The target is a tail completion protein from an uncultured Caudovirales phage, and the sequence shown may be just one domain of it. The site comprises one face of a helix, the long stretch of mostly loop that follows, and a tyrosine from a nearby strand. The binder is a helical miniprotein of 78 residues.

Target sequence: MTITNAVRAVFDNQLASTADIPEIAFQNVPYVHAPGTPFIKATLTPTSTRLATMGDTPKQRYQGLYRLLVCVPEAEGVGVGYDLVDTLLARFPASLDITYNGQSVTVEYSEVGASFLDSPYYCTPITVAWYTYHQ

Starting binder: SEDEKQSRLEIFELNEELKELLEELPEKDHVKIYNENIKKLQKIYKKYKGKKKIEERVERNIEVWEKQRDEVKEKLAQ

Here is the predicted structure of the unmutated complex.
């Protein structure tokens, strides 16, 4: 298993364990969406950047983005979407350390992007920036 | 609810297992792998019988895996 796929699993597990969220469309899993219902699409986007370790300890820093797209039916109003966004931001706070199946990752920051209409859904993107060190 | 969260995690873990097996083993074995994992989803369906939202979620996952299995079966036949 690659480090990218291991990090994806860390984030997907953290998302899957969140209470009171709609169905999740995971990046690596076939998913049939129920029409007209809220859903969250999750995608790991690795930025495979090799950074020199500052100081004397030689470590590889991996970093990237975990992107969540919060989609709610247009007719249900923006309040439902914003409540989900707030729930997800609370789930991925800056400085959070997560470990799953032997892989660790740290949340650097989380931010909310501009919402957009993709009828019949109103969609709001969330970006979770992460990093992890490997020897 | 606790059942909603737990069932989501159980399905997530099965999907991770399926993906690993499909990557490790040759395509000729994929029909068998799908069938074994579909059986595990059917056990989850029975475990949460009466919980309509969970039953529907499991059923959708079974349908996806059955479709993919059948595509592999057709490909191997010709």
């Amino acid at each position: 298993m690659t480090i990218t796929n291991a990090v994806r699993a860390v984030f997907d597990n953290q998302l899957a364990s969140t209470a009171d969220i709609p169905e999740i469309a995971f990046q690596n899993v076939p998913y049939v969406h129920a029409p007209g219902t809220p859903f969250i699409k999750a995608t790991l986007t690795p930025t495979s950047t090799r950074l020199a370790t500052m100081g004397d300890t030689p470590k590889q820093r991996y970093q990237g983005l975990y992107r969540l797209l919060v989609c709610v039916p247009e007719a249900e109003g923006v309040g439902v979407g914003y409540d989900l966004v707030d729930t997800l931001l609370a789930r991925f706070p800056a400085s959070l350390d997560i470990t799953y199946n032997g892989q660790s990752v740290t949340v650097e920051y989380s931010e909310v992007g501009a919402s957009f209409l993709d009828s019949p859904y109103y969609c709001t993107p969330i970006t979770v920036a992460w990093y992890t060190y490997h020897q | 609810s606790e059942d909603e969260k737990q069932s989501r995690l159980e399905i997530f873990e099965l999907n991770e297992e399926l993906k690993e097996l499909l990557e490790e083993l040759p395509e000729k074995d994929h029909v068998k792998i799908y069938n074994e994992n579909i059986k595990k989803l059917q056990k989850i369906y029975k475990k949460y019988k009466g919980k309509k939202k969970i039953e529907e979620r499991v059923e959708r996952n079974i349908e996806v895996w059955e479709k993919q299995r059948d595509e592999v079966k057709e490909k191997l036949a010709q």

All structures and binding outcomes here come from computation, and none from measurement. Each trial edits the current lead, the best design so far, and is compared with it.

## Trial 1: Positions 12 and 57

The edits are p.Phe12Gln and p.Arg57Thr. In the binder's first helix, Phe12 rests against target Asp12, Asn13, Phe26 and Tyr100; in its third, Arg57 forms a salt bridge with target Glu23. The variant scores below the current lead, and its placement on the target is uncertain. Losing an aromatic ring or a charge pair could each be responsible.

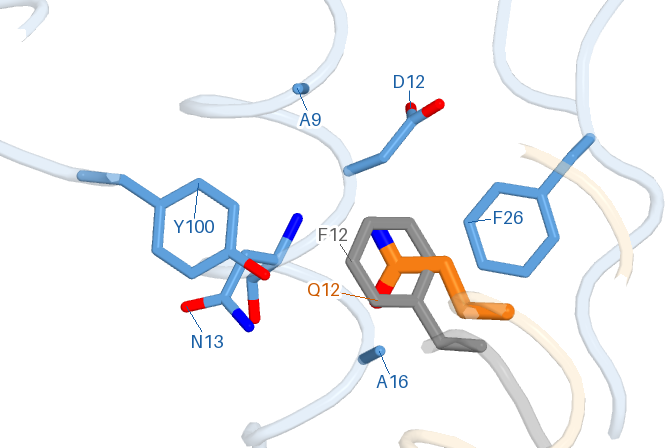
The p.Phe12Gln edit near target Asp12, Asn13, Phe26 and Tyr100, with the old side chain gray, the new one orange and target residues blue. These views use one predicted model apiece and draw its polar contacts as dashes; the text goes by what most predictions agree on, which may be fewer bonds.

## Trial 2: Position 19

In p.Lys19Arg, the binder exchanges a first-helix lysine that only grazes target Asn28. Predicted binding is essentially unchanged, and the edit is not kept. The arginine lies near target Arg8, a like charge, but swapping one long cation for another probably alters little.

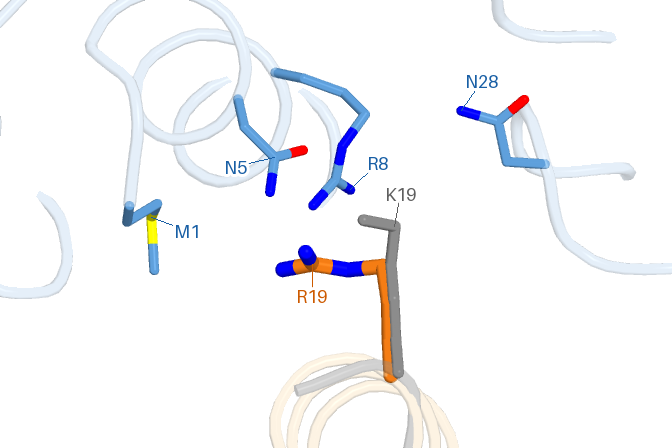
The p.Lys19Arg edit beside target Arg8 and Asn28.

## Trial 3: Positions 9 and 16

This trial pairs p.Leu9Gln with p.Glu16Met. Binder Leu9 lies against target Ala16 and Ser17, while binder Glu16 forms a salt bridge with target Arg8. The pair is predicted to weaken binding, and no reliable complex emerges. A hydrophobic contact turns polar and an ion pair loses its acid; either may matter.

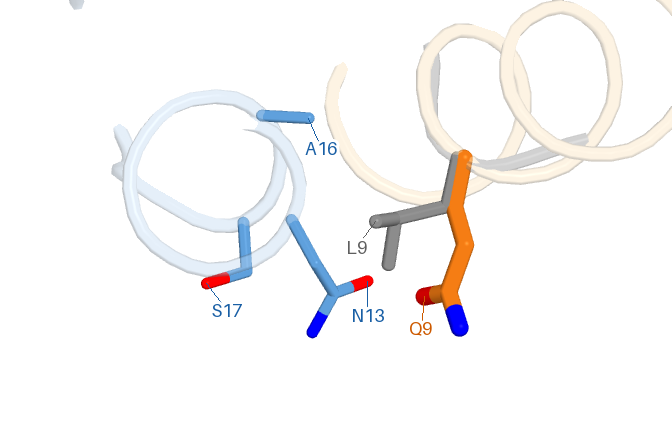
The p.Leu9Gln edit, overlaid on the earlier design's pose, with target Asn13, Ala16 and Ser17.

## Trial 4: Position 60

The edit p.Arg60Val replaces a third-helix arginine that pairs with target Glu23. It scores below the current lead, leaving the bound arrangement unclear. Short, uncharged valine cannot form a salt bridge, which is the likely cost.

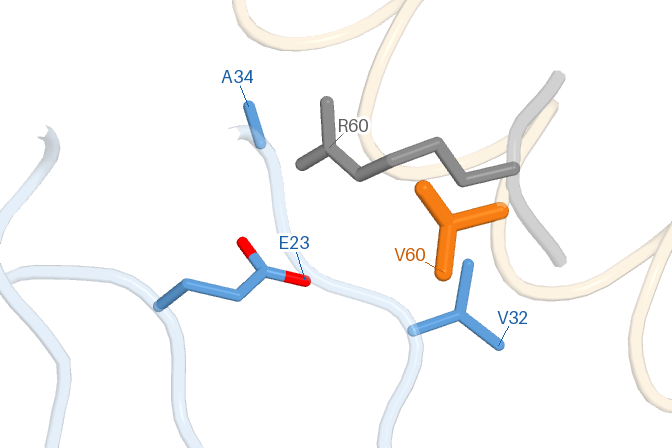
The p.Arg60Val edit with target Glu23, Val32 and Ala34.

## Trial 5: Positions 5 and 57

Here p.Lys5Arg accompanies p.Arg57Gln. Binder Lys5 touches target Ser17, and binder Arg57 both leans on and pairs with target Glu23. Together the edits are predicted to strengthen binding greatly, and the variant becomes the current lead.

Binder Arg5 spreads across target Ser17, Thr18 and Ala19, while Gln57 still touches Glu23 without a salt bridge. Elsewhere, binder Glu16 gains a hydrogen bond to target Asn28, binder Arg60 reaches target Ala34, and binder Trp65 meets target Val29. The broad guanidinium group may cover the end of the target helix better, or removing one of two arginines at Glu23 may let the other settle. Neither edit is tested alone.

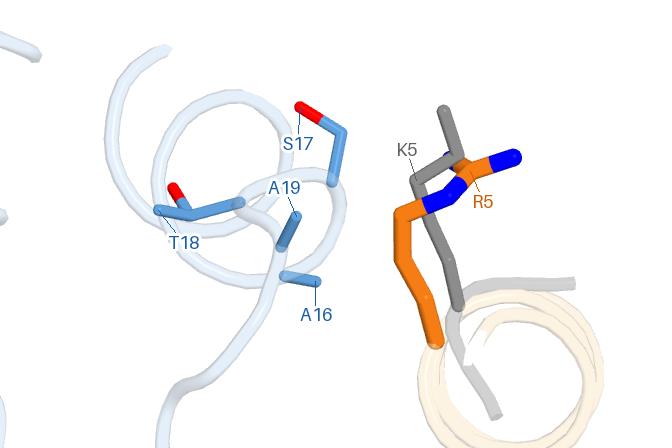
The p.Lys5Arg edit with target Ser17, Thr18 and Ala19.

## Trial 6: Position 3

Near the binder's amino terminus, p.Asp3Ala changes a residue with no lasting target contact. The result scores far below the current lead. Alanine makes no steady contact either, so the contacts offer no explanation. Aspartate often stabilizes the first turn of a helix, which is one possible cause.

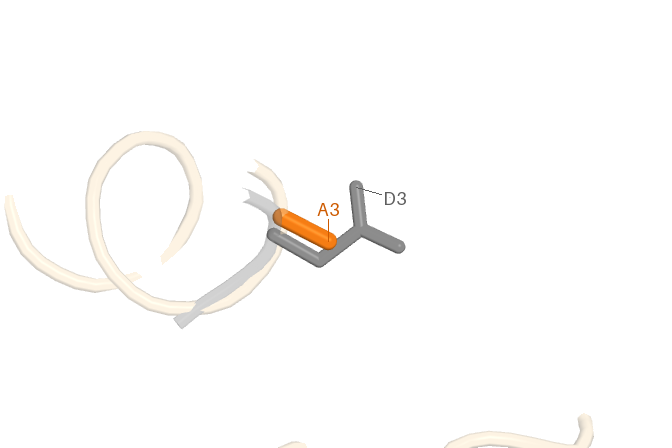
The p.Asp3Ala edit, with no target residue near enough to draw.

## Trial 7: Position 9

With p.Leu9Glu, an acid replaces the binder leucine that covers target Ala16 and Ser17. This is predicted to weaken binding sharply. Glutamate retains only Ser17, and binder Arg60 loses a hydrogen bond to the backbone of target Val32. The methyl group of target Ala16 probably needs a nonpolar partner, a reading that also fits the earlier glutamine variant.

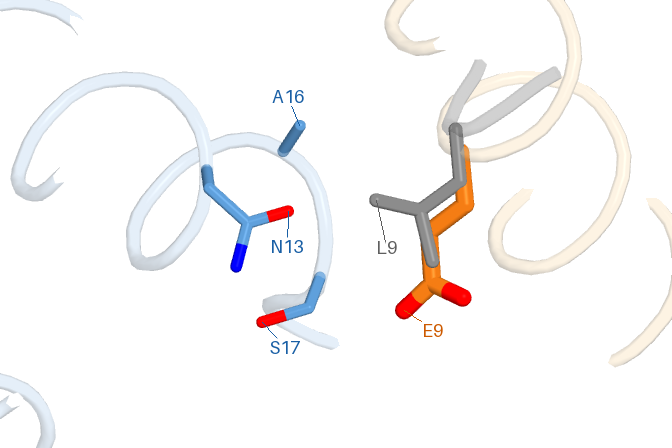
The p.Leu9Glu edit facing target Asn13, Ala16 and Ser17.

## Trial 8: Positions 8 and 16

The edits are p.Arg8Met and p.Glu16Lys. Binder Arg8 hydrogen-bonds to the backbone of target Ala16, Thr18 and Ile21, and lies against Ala16, Ile21 and Ile24. Binder Glu16 engages target Arg8 and Asn28.

The variant scores far below the current lead and cannot be placed with confidence. Methionine cannot donate hydrogen bonds to backbone carbonyls, and lysine would bring positive charge toward target Arg8. Both are plausible causes.

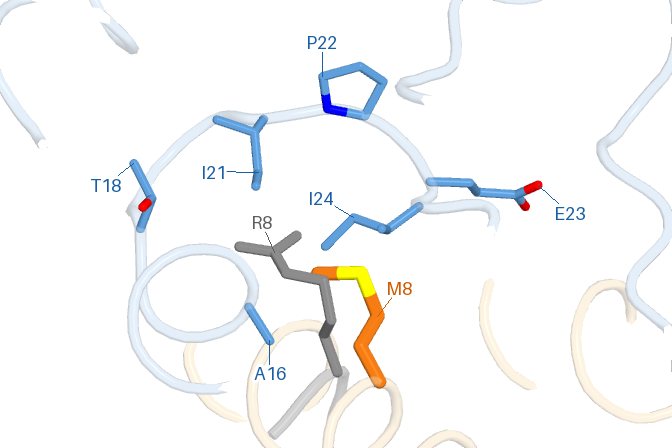
The p.Arg8Met edit among target Ala16, Thr18, Ile21 and Ile24.

## Trial 9: Positions 57 and 65

Both p.Gln57Met and p.Trp65Pro fall in the binder's third helix, where Gln57 touches target Glu23 and Trp65 covers target Val29 and Pro30. They are predicted to weaken binding substantially.

Methionine keeps the Glu23 contact, but proline has no steady partner. Binder Glu16 also loses its bond to target Asn28, and binder Lys19 comes near the like charge of target Arg8. Proline is the stronger suspect, since it removes a large hydrophobic surface and tends to break helices, though the trial does not isolate it.

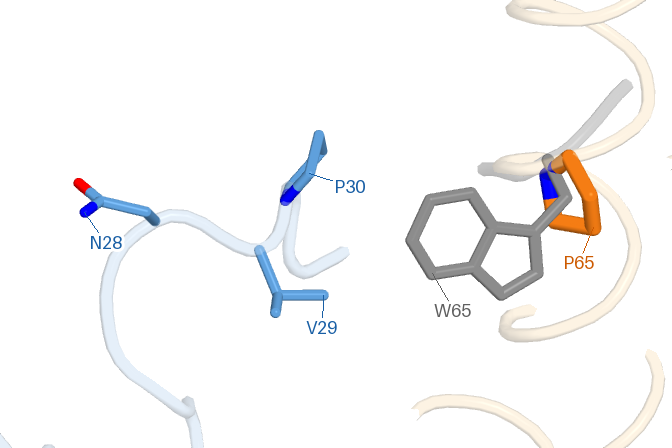
The p.Trp65Pro edit beside target Val29 and Pro30.

## Trial 10: Position 60

The edit is p.Arg60Ile. In the current lead, binder Arg60 pairs with target Glu23, hydrogen-bonds to the Val32 backbone, and touches Val32 and Ala34. Isoleucine scores far below it and yields no dependable model of the complex. As with valine, a hydrocarbon side chain apparently cannot stand in for arginine's polar interactions.

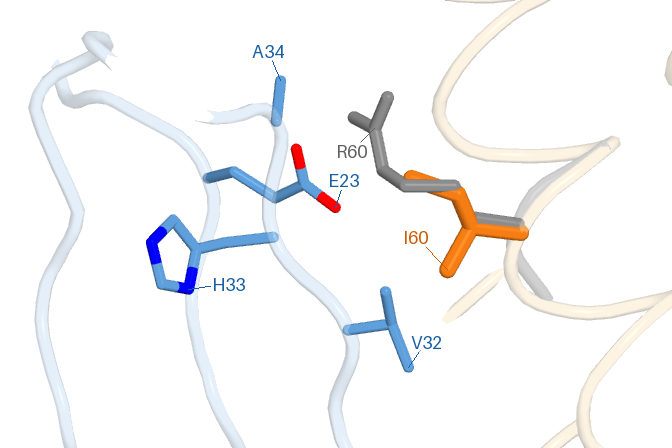
The p.Arg60Ile edit, superimposed on the earlier design's pose, with target Glu23, Val32 and Ala34.

## Trial 11: Positions 5 and 60

Now p.Arg5Val joins p.Arg60Ile. Binder Arg5 spans target Ser17 to Ala19, and binder Arg60 links target Glu23 to the Val32 region. The combination is predicted to weaken binding markedly.

Valine misses target Thr18, and isoleucine retains only packing against target Val32. Binder Asn15 gains target Val29, but binder Arg8 loses its bond to target Ile21 and binder Phe12 loses target Ala16. Since p.Arg60Ile is costly alone, valine's share is unknown.

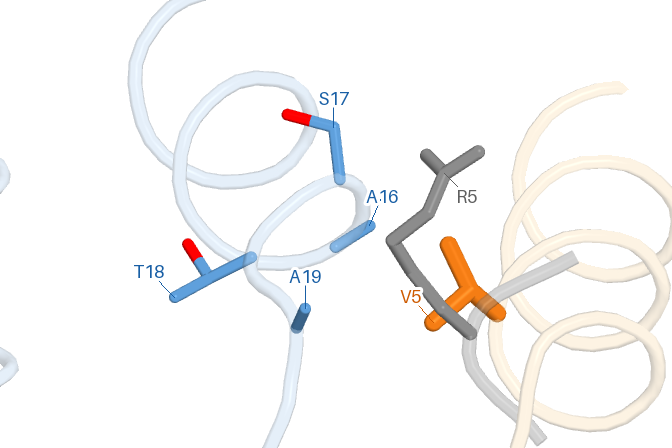
The p.Arg5Val edit with target Ser17, Thr18 and Ala19.

## Trial 12: Positions 8 and 60

The edits p.Arg8Lys and p.Arg60Met replace the binder arginines that bond, respectively, to the target backbone between Ala16 and Ile21 and to target Glu23 and Val32. The variant scores far below the current lead, with no trustworthy bound geometry. Lysine keeps the charge but has fewer hydrogen-bond donors, and methionine offers length without charge. The change at 60 might suffice to explain the drop.

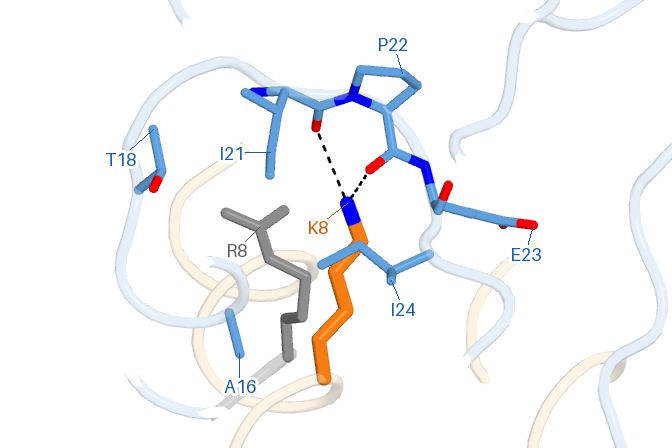
The p.Arg8Lys edit near target Ala16, Thr18, Ile21 and Ile24.

## Trial 13: Positions 12 and 60

This trial combines p.Phe12Leu and p.Arg60Thr. Binder Phe12 sits among target Asp12, Asn13, Ala16, Phe26 and Tyr100, while binder Arg60 holds target Glu23 and Val32. The edits are predicted to weaken binding greatly, and the docking is unresolved. Leucine may underfill the ring's space, and threonine is probably too short to span arginine's partners.

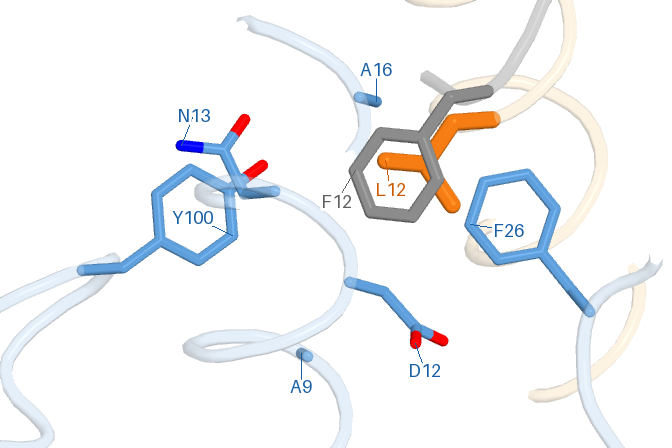
The p.Phe12Leu edit with target Asp12, Asn13, Ala16, Phe26 and Tyr100.

## Trial 14: Positions 5 and 60

With p.Arg5Tyr and p.Arg60Tyr, rings replace the binder arginines at target Ser17 to Ala19 and at target Glu23, Val32 and Ala34. The design scores far below the current lead and finds no convincing placement. Tyrosine can hydrogen-bond but cannot pair charges with Glu23, a likely problem that obscures its effect at position 5.

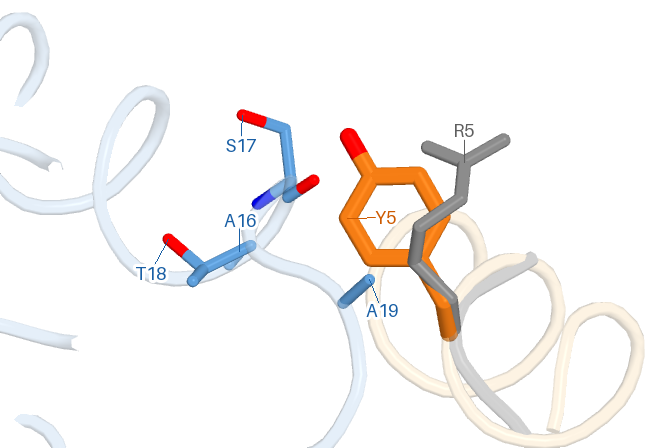
The p.Arg5Tyr edit, laid over the earlier design's pose, with target Ser17, Thr18 and Ala19.

## Trial 15: Position 19

The edit p.Lys19Asn changes a binder lysine that, in the current lead, touches target Asn28 and hydrogen-bonds to its backbone. It is predicted to strengthen binding and is carried forward. Asparagine preserves the hydrogen bond with a shorter, neutral side chain. Removing positive charge near target Arg8 may be the benefit, consistent with the unchanged outcome for arginine here.

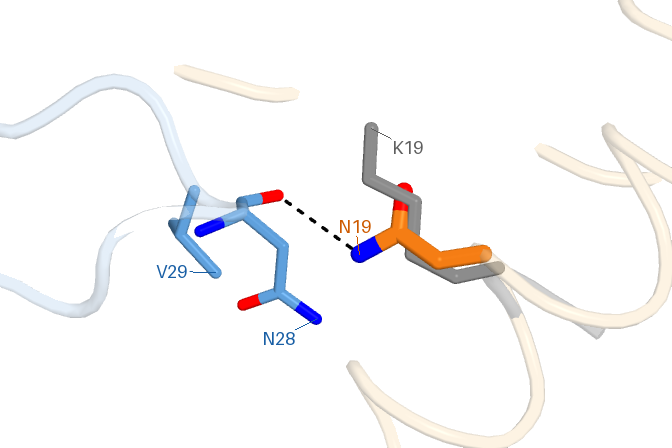
The p.Lys19Asn edit beside target Asn28 and Val29.

## Trial 16: Positions 1 and 12

Here p.Ser1Glu accompanies p.Phe12Met. Binder Ser1 merely brushes target Asp20, whereas binder Phe12 fills the patch around target Phe26 and Tyr100. The pair scores far below the current lead, and its position on the target is in doubt. Flexible methionine may be a poor substitute for a flat ring, and the glutamate could repel target Asp20.

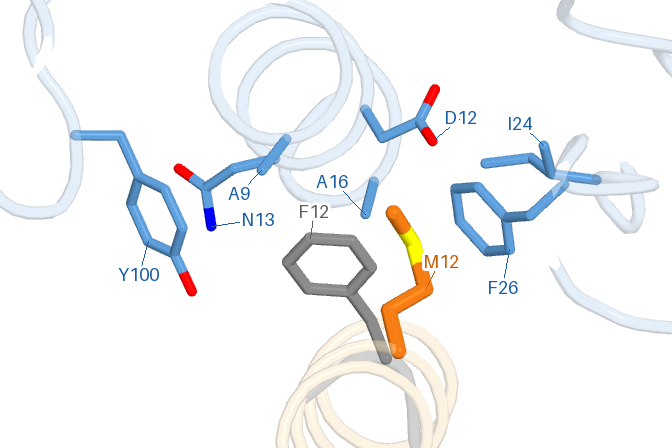
The p.Phe12Met edit, overlaid on the earlier design's pose, with target Asp12, Asn13, Phe26 and Tyr100.

## Trial 17: Positions 12 and 13

The edits are p.Phe12Leu and p.Glu13Lys. Binder Phe12 contacts target Asp12, Asn13, Ala16, Phe26 and Tyr100; binder Glu13 only skims Tyr100. Together they are predicted to weaken binding considerably.

Leucine retains just target Asp12 and Phe26, and lysine remains marginal. Binder Gln57 picks up target Tyr31, but binder Arg8 loses its bond to target Ile21, and binder Glu16 loses both target Arg8 and Asn28. An underfilled patch may unsettle the whole first helix, although the charge reversal could contribute.

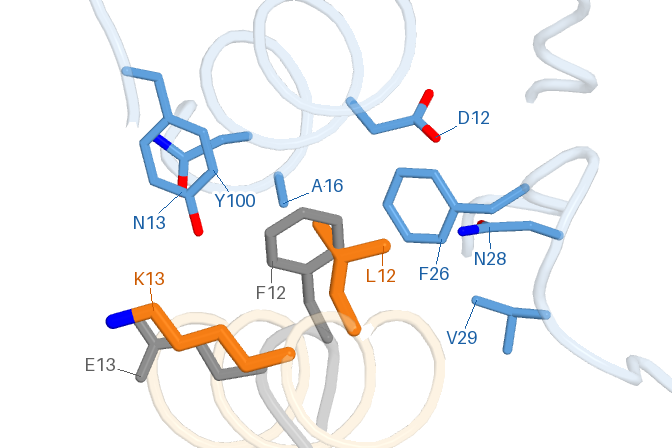
The p.Phe12Leu and p.Glu13Lys edits near target Asp12, Phe26, Asn28 and Tyr100.

## Trial 18: Position 61

In the binder's third helix, p.Asn61Met replaces a residue without a steady target partner. The variant scores below the current lead. Methionine finds no partner either, and binder Trp65 loses target Val29 and Pro30. The longer side chain, one turn from the tryptophan, may displace it.

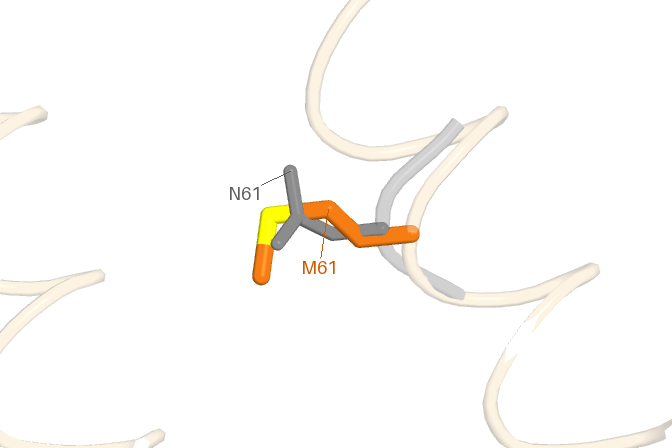
The p.Asn61Met edit, with no target residue within drawing range.

## Trial 19: Positions 11 and 14

The edits p.Ile11Val and p.Leu14Ala shrink two residues of the binder's first helix, neither in steady contact with the target. The variant scores above the current lead and replaces it. Neither new side chain gains a steady contact; binder Asn19 now packs against target Asn28, while binder Arg60 stops packing against target Val32. These shifts do not clearly explain the gain, which may reflect a small adjustment of the binder's helices.

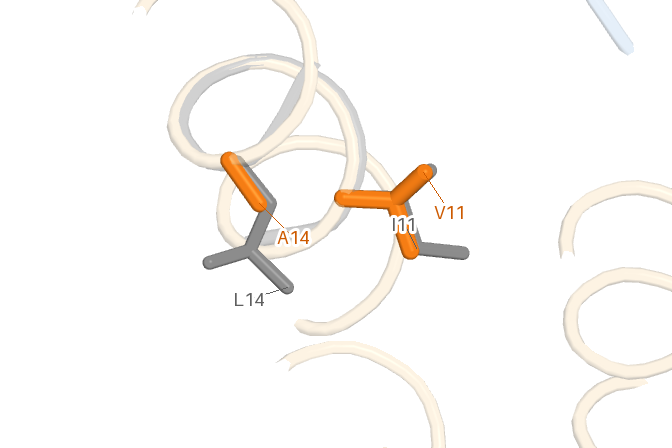
The p.Ile11Val and p.Leu14Ala edits, with no target residue close enough to show.

## What the target asks of a binder

The best design carries p.Lys5Arg, p.Ile11Val, p.Leu14Ala, p.Lys19Asn and p.Arg57Gln. It scores far above the starting design, and its interface is modelled with confidence.

Final binder: SEDERQSRLEVFEANEELNELLEELPEKDHVKIYNENIKKLQKIYKKYKGKKKIEEQVERNIEVWEKQRDEVKEKLAQ

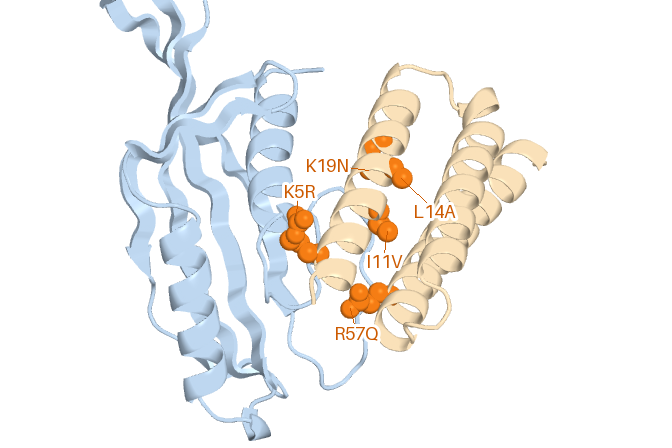
The final complex, with the target pale blue, the binder pale orange and side chains that differ from the start as orange spheres.

Along the binder's first helix, the predictions favor nonpolar leucine at 9 over target Ala16 and a neutral hydrogen-bond donor at 19 beside target Asn28. They also favor arginine at 8 for the target backbone, an aromatic ring at 12 against target Phe26 and Tyr100, and an acid at 16 facing target Arg8, though these three are only ever changed alongside other positions. Arginine at 5 and glutamine at 57 are favored as a pair, as are the smaller residues at 11 and 14.

On the third helix, the clearest preference is arginine at 60, linking target Glu23 to the Val32 backbone. Binder Val64, Trp65 and Gln68 cover the target loop around Pro30, with tryptophan supplying a broad hydrophobic face.

The predictions argue against uncharged replacements at 60, an acid at 9, nonaromatic side chains at 12 and, less directly, proline at 65. They also favor keeping binder Asp3 and Asn61, whose replacement lowers predicted binding even though neither steadily touches the target.